# Side-chain substitutions in a minibinder against Cardinium thioredoxin

The starting design was a helical minibinder of 92 residues, modelled against thioredoxin from Cardinium. Its third helix formed the centre of the interface, with further contacts from the first and fourth.

Target sequence: MPFNLRLFELMDQNIIDITDAQFDKVISQHKLVLVDFWAPWCGPCLQLAPVIEQIATIYNGKALVVKLNISENSKTPSRYFISTIPTMLLFYEGQQVDRLVGNLPITQIQPSLDKYLP

Starting binder sequence: QEFDPAEAGSELFARPTVSREERQRYVDIYRERGLISDLIVAFQVAIQSYKSRVVEAEDRGESPEKIEAVKETAVEQIALTREFVRELKALQ

This is the structural model for those sequences.
Amino acid sequence: MPFNLRLFELMDQNIIDITDAQFDKVISQHKLVLVDFWAPWCGPCLQLAPVIEQIATIYNGKALVVKLNISENSKTPSRYFISTIPTMLLFYEGQQVDRLVGNLPITQIQPSLDKYLP
Amino acid sequence: QEFDPAEAGSELFARPTVSREERQRYVDIYRERGLISDLIVAFQVAIQSYKSRVVEAEDRGESPEKIEAVKETAVEQIALTREFVRELKALQ
């Protein structure tokens, strides 16, 4: 099945880098959106990155996973009171429904997502 | 002035398919206005939306024939959209 192999190959492009200007539109475009607030100088953020990749793979087509670099984007972090990184915010139908703080194992992230899936 | 770049993803990719020509028209408009990064994000979100349609069809228990048709469309549209993302990123 050639199309199955192509779709599986395309699963590797699962995480979208967004800016302050793009934030509101992106949050509105999918029912369930996980936002990772990070920075390149943040060691714990870099340690969380492979966990975010795992989440994006497991929830491919079920949740939209995005990243916002706070070194380049200060408005959204201020608006959502992001005082430490990494912090993840979960949006369901455009509304914030969870806040997950710190370099967390996947087992502490999945329940928040699973709550909003059929 | 008659379009809002923030609306591109929701309107353009609400349809099952979007032609190469229609994608190119958006590229031409966004490039002239210096908004290529916004279009890249809209196309990336569209790729995720095509994947979501497959998952949703499976979750609804659609017939195997319907699920196969949705998968074929998703593969085709994702591949085309990825071509545009690669080209747009090269302009950055």

Along helix 3, binder Asp38 and Val41 met target Gln22, while Gln44, Val45 and Gln48 covered the target's Ile16, Val26, Gln29 and Leu64. Farther along, Lys51, Ser52 and Val55 engaged target Asn14, His30 and the loop from Asn60 to Lys62. Helix 1 touched target Lys25, and helix 4 lay against target Phe3, Leu7 and Leu10.

All structures and effects on binding were computed, and none was tested experimentally. Each mutant was compared with the template, meaning the best design up to that point.

## 1. Serine 52 to proline

Changing binder serine 52 to proline lowered predicted affinity sharply. The serine had hydrogen-bonded to target His30 and the backbone of Gly61, whereas the mutant could not be placed reliably on the target. Proline lacks both a hydroxyl and a backbone amide hydrogen, so it probably removed these bonds and distorted helix 3.

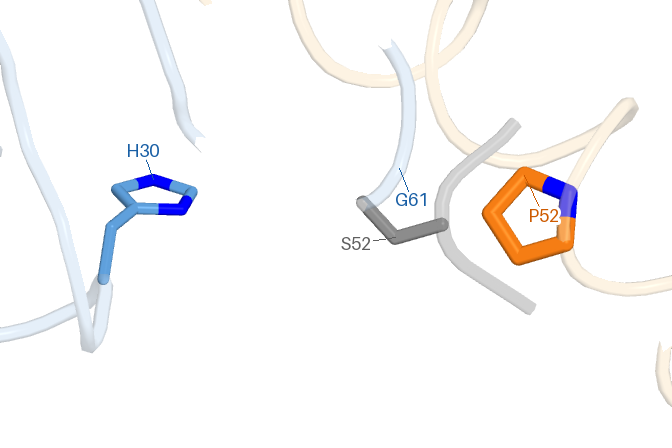
Serine 52 (gray) to proline (orange), with target His30 and Gly61 (blue). Here and below, any dashes link polar atoms that lie close in one sampled model; the discussion ignores those that don't recur across predictions.

## 2. Aspartate 38 to proline

The aspartate 38 to proline mutant scored far below the template. Aspartate had formed a hydrogen bond with target Gln22, and with proline no dependable binding mode emerged. Loss of that bond, strain on the helix 3 backbone, or both could have been responsible.

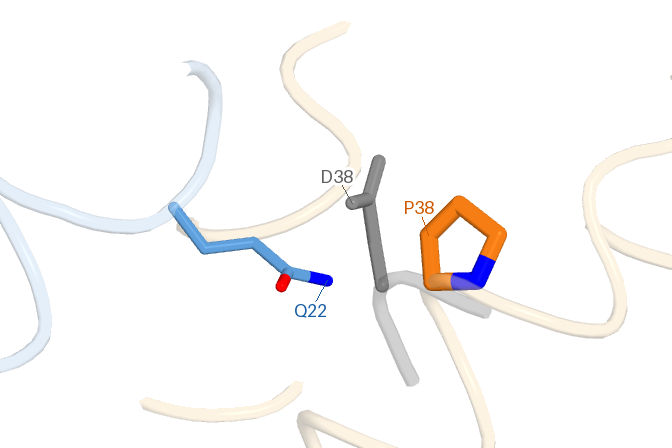
Aspartate 38 to proline, with target Gln22.

## 3. Isoleucine 78 to tyrosine

Substituting isoleucine 78 to tyrosine in helix 4 was expected to reduce affinity. Isoleucine had rested on target Leu7 and Leu10; tyrosine kept Leu7 but exchanged Leu10 for Met11. New contacts appeared elsewhere, including binder Val54 with target Phe8, but Val45 left target Val26, and Lys51 and Ser52 lost their hydrogen bonds to target Asn60 and His30. The larger ring may have shifted the binder at the expense of helix 3.

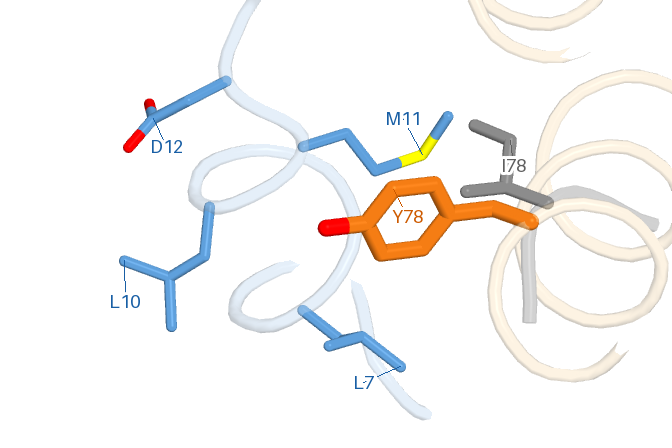
Isoleucine 78 to tyrosine, with target Leu7, Leu10, Met11 and Asp12.

## 4. Alanine 6 to leucine

Substituting alanine 6 to leucine in helix 1 was expected to enhance affinity. Alanine had touched only target Lys25, whereas leucine lay against Gln22 as well, and the backbone hydrogen bond moved from Lys25 to target Gln29. The longer aliphatic group plausibly covered more of the carbon portions of these polar side chains. This mutant became the template.

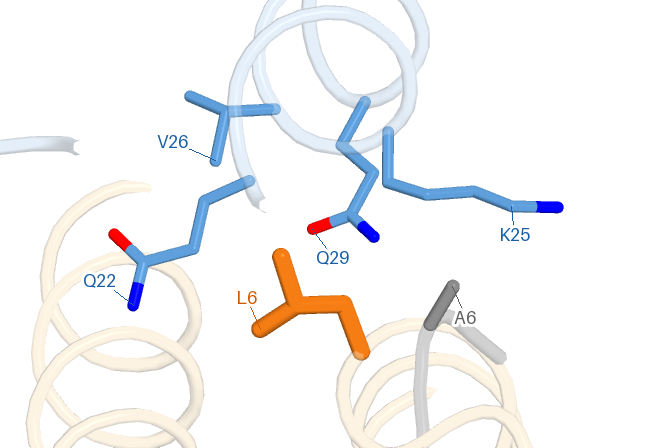
Alanine 6 to leucine, with target Gln22, Lys25, Val26 and Gln29.

## 5. Arginine 82 to histidine

Predicted affinity was essentially unchanged by arginine 82 to histidine. In the new template, this helix 4 arginine formed a salt bridge with target Asp12. Histidine hydrogen-bonded to the same residue and also touched target Phe8, which may have compensated for the lost charge pairing. The template kept arginine.

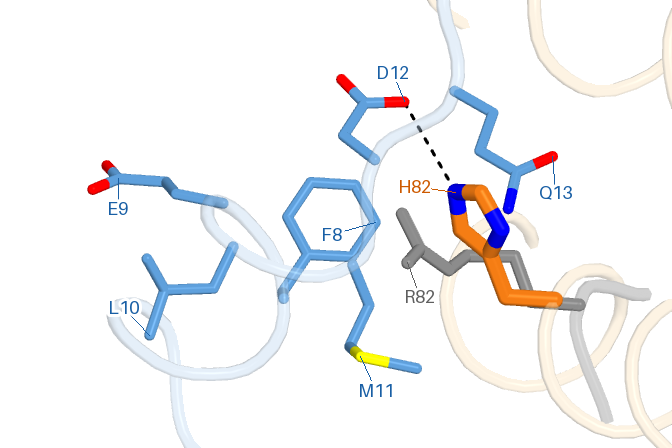
Arginine 82 to histidine, with target residues Phe8 through Gln13.

## 6. Glutamate 7 to lysine

With glutamate 7 changed to lysine, predicted affinity was much lower. The helix 1 glutamate had formed a salt bridge with target Lys25, while its replacement found no lasting partner. Reversing the charge probably turned an attraction into a repulsion.

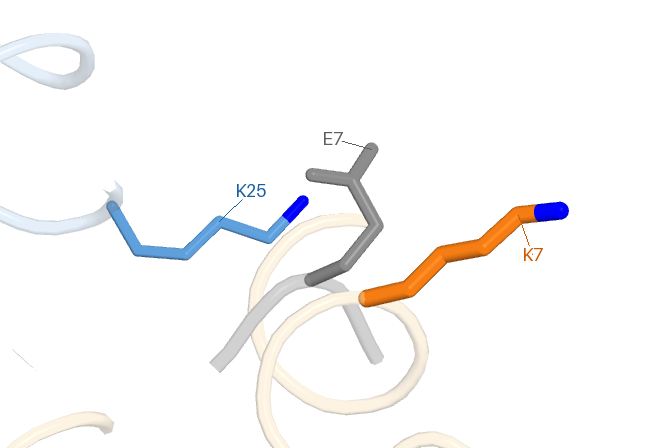
Glutamate 7 to lysine, with target Lys25.

## 7. Valine 45 to alanine

Shortening valine 45 to alanine was expected to reduce affinity greatly. Valine had sat against target Val26 and Gln29 in the middle of helix 3, and the mutant's position on the target was uncertain. Because alanine suits helices well, lost nonpolar packing was a likelier cause than a damaged backbone.

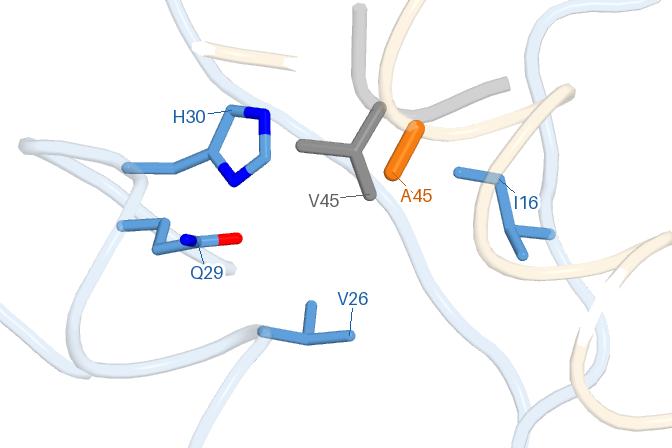
Valine 45 to alanine, with target Ile16, Val26, Gln29 and His30.

## 8. Serine 52 to glutamine

The serine 52 to glutamine mutant scored below the template. Glutamine kept a hydrogen bond to target His30 and lay against it, but lost the bond to the Gly61 backbone. The short serine seemed better sized to bridge these parts of the target.

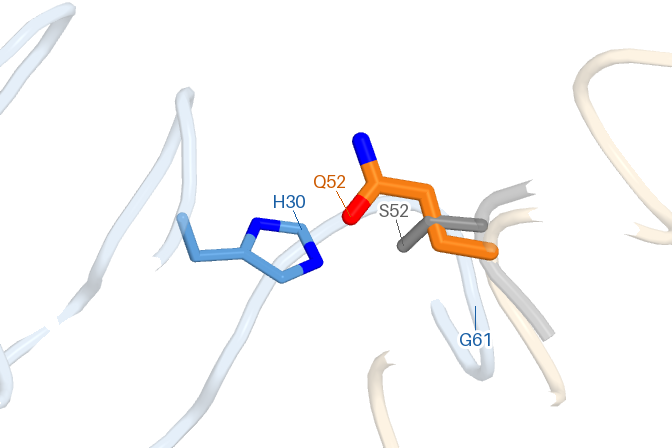
Serine 52 to glutamine, with target His30 and Gly61.

## 9. Lysine 51 to methionine

Changing lysine 51 to methionine left predicted affinity about the same. Lysine had touched target Leu10 and hydrogen-bonded to Asn14 and Asn60. Methionine instead nestled among target Leu7, Met11, Asn60 and Gly61, while binder Val45 lost contact with target Val26. Nonpolar packing apparently balanced the missing hydrogen bonds, and the substitution was not carried forward.

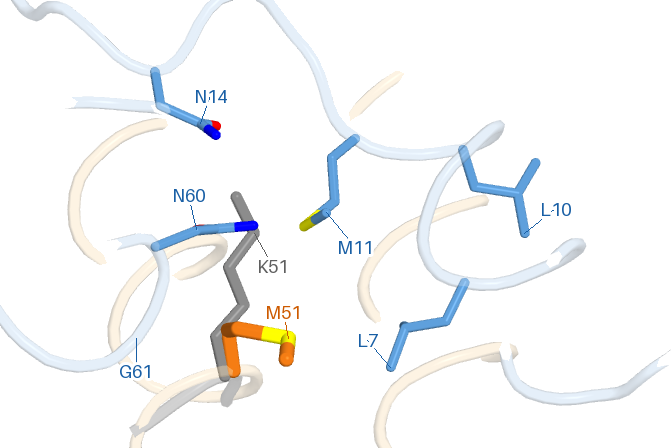
Lysine 51 to methionine, with target Leu7, Leu10, Met11, Asn14, Asn60 and Gly61.

## 10. Glutamine 44 to histidine

Predicted affinity was far lower for glutamine 44 to histidine. Either side chain lay against target Ile16, but in the mutant, binder Lys51 lost its hydrogen bond to target Asn14. The rigid ring may have disturbed nearby polar interactions, although the contacts did not fully explain so large an effect.

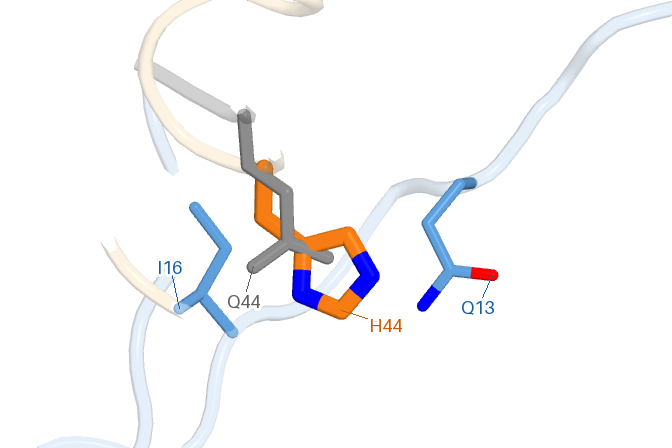
Glutamine 44 to histidine, with target Gln13 and Ile16.

## 11. Aspartate 38 to leucine

Substituting aspartate 38 to leucine was expected to reduce affinity severely. A leucine side chain cannot hydrogen-bond to target Gln22, and no trustworthy complex was obtained. Since helix-compatible leucine fared poorly just as proline had, the aspartate side chain itself probably mattered.

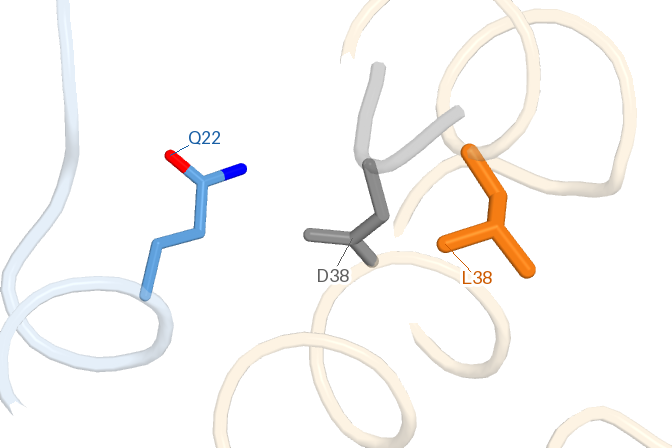
Aspartate 38 to leucine, with the mutant superimposed on the template's pose beside target Gln22.

## 12. Valine 55 to aspartate

The valine 55 to aspartate mutant scored far below the template. Valine had covered target Gly61 and Lys62, but aspartate touched only Gly61 and formed no salt bridge with the lysine. Binder Val45 also parted from target Val26. This site appeared to favour a nonpolar group, perhaps because partly burying a carboxylate is costly.

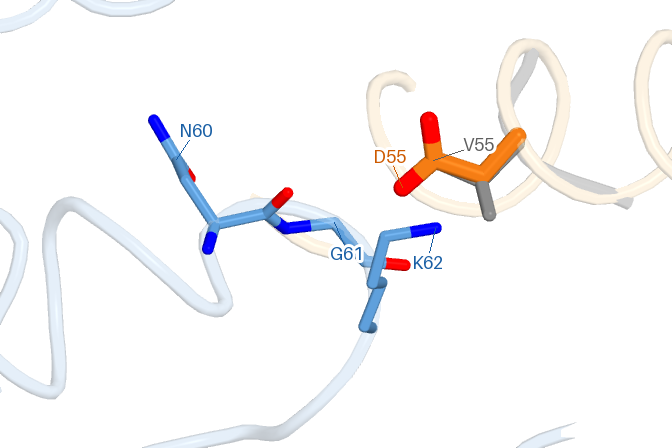
Valine 55 to aspartate, with target Asn60, Gly61 and Lys62.

## 13. Valine 41 to proline

Changing valine 41 to proline gave a much lower predicted affinity. In the template, valine fitted against target Ile16 and Gln22, whereas the mutant had no well-defined placement. As with the other prolines in helix 3, backbone distortion may have compounded the loss of a useful side chain.

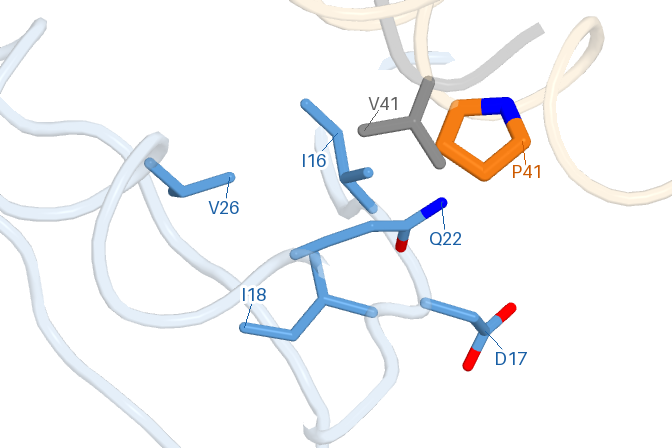
Valine 41 to proline, with target Ile16, Asp17, Ile18, Gln22 and Val26.

## 14. Serine 37 to leucine

Serine 37 to leucine was expected to reduce affinity by a wide margin. Both residues only grazed target Gln22, and the sole change elsewhere was a new contact between binder Arg82 and target Phe8. The contacts did not account for this result.

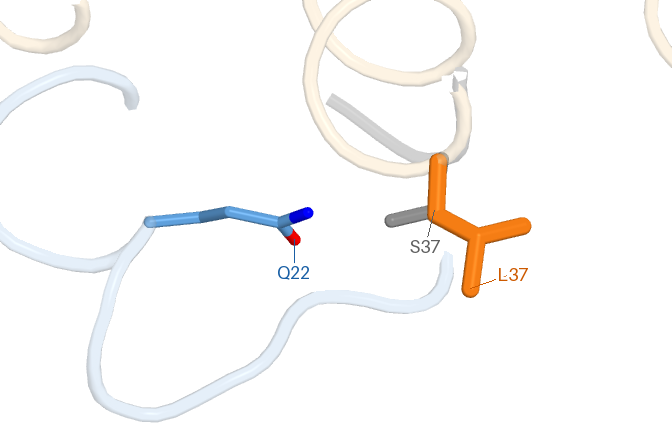
Serine 37 to leucine, with target Gln22.

## 15. Aspartate 59 to arginine

Predicted affinity was lower after changing aspartate 59 to arginine. Arginine settled against target Pro118, which aspartate had scarcely reached, but binder Val55 lost its contact with target Lys62. A positive charge near that lysine may have cost more than the added packing supplied.

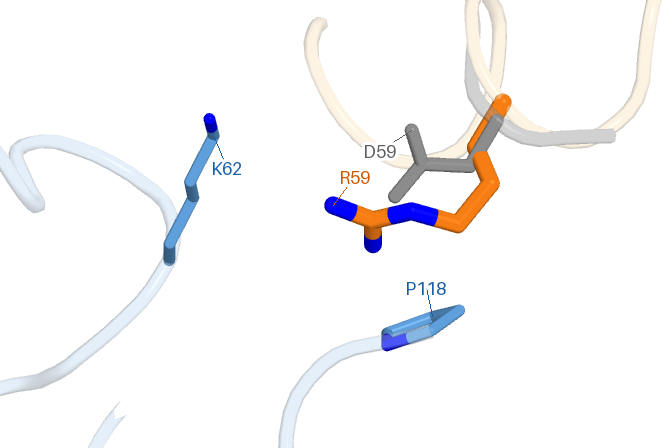
Aspartate 59 to arginine, with target Lys62 and Pro118.

## 16. Valine 45 to isoleucine

The valine 45 to isoleucine mutant scored about level with the template. Isoleucine retained contact with target Gln29 but not Val26, and binder Asp4 gained a contact with target Lys25. Together with the alanine result, this suggested that the site needed the bulk of valine but gained nothing from an extra carbon. Valine was retained.

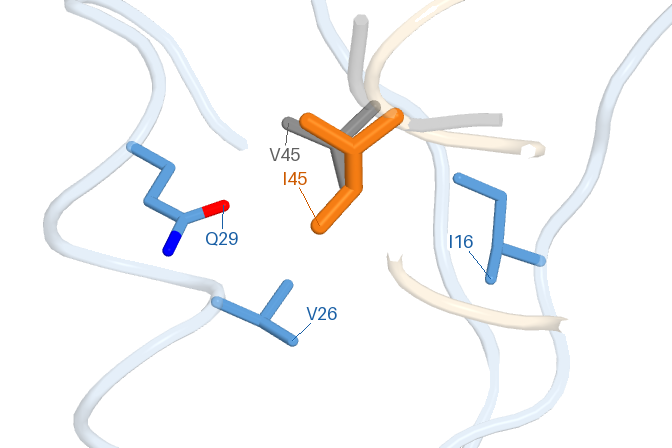
Valine 45 to isoleucine, with target Ile16, Val26 and Gln29.

## 17. Arginine 82 to lysine

Predicted affinity was higher after changing arginine 82 to lysine. Arginine had paired with target Asp12 alone, whereas lysine formed salt bridges with both Glu9 and Asp12. On helix 3, Gln44 gained a backbone hydrogen bond with target Asn14, and Ile47 came to rest on the same residue. Binder Lys51 traded its bond to Asn14 for one to the backbone of target Asp12.

Arginine and lysine carry the same charge, so the advantage probably lay in geometry, with the compact amino group fitting between the carboxylates. This mutant, which also carried Leu6, became the template.

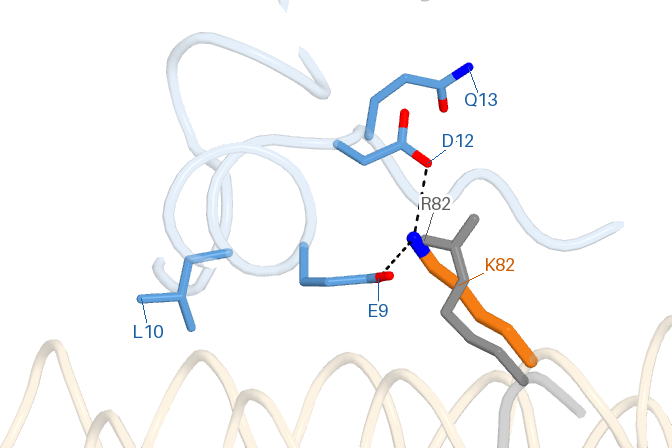
Arginine 82 to lysine, with target Glu9, Leu10, Asp12 and Gln13.

## 18. Glutamate 72 to glycine

Substituting glutamate 72 to glycine was expected to reduce affinity. The salt bridge to target Arg6 disappeared, and glycine made no persistent contact. Binder Ile47, Lys71 and Val75 also lost contact with target Asn14, Leu10 and Arg6, respectively. Besides removing a charge, glycine may have loosened helix 4.

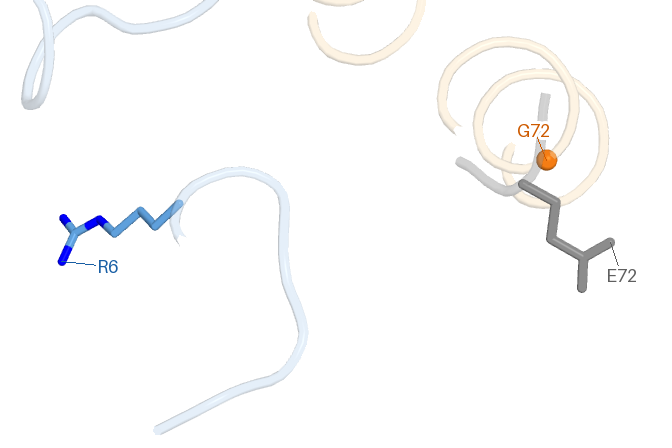
Glutamate 72 to glycine, with target Arg6.

## The final design and what the predictions favoured

The best design combined alanine 6 to leucine with arginine 82 to lysine. It scored far above the starting design, and its interface was predicted with confidence.

Final binder sequence: QEFDPLEAGSELFARPTVSREERQRYVDIYRERGLISDLIVAFQVAIQSYKSRVVEAEDRGESPEKIEAVKETAVEQIALTKEFVRELKALQ

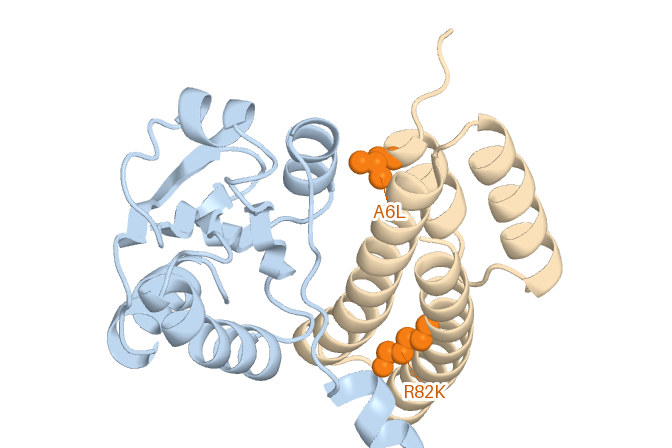
The final complex, with the target in pale blue, the binder in pale orange, and the substituted Leu6 and Lys82 side chains as orange spheres.

The predictions favoured an intact helix 3 with branched nonpolar side chains: Val41 against target Ile16 and Gln22, valine or isoleucine at position 45 near target Gln29, and Val55 against target Gly61 and Lys62. Short polar residues suited its hydrogen-bonding sites, with Asp38 facing target Gln22 and Ser52 bridging target His30 and Gly61. Glutamine was preferred to histidine at position 44, while position 51 accepted lysine or methionine.

On the flanking helices, the models favoured leucine at position 6 and charges complementary to the target's: binder Glu7 opposite Lys25, Glu72 opposite Arg6, and Lys82 between Glu9 and Asp12. They argued against proline in helix 3, leucine at binder positions 37 or 38, alanine at 45, a negative charge at 55, a positive charge at 7 or 59, glycine at 72 and tyrosine at 78.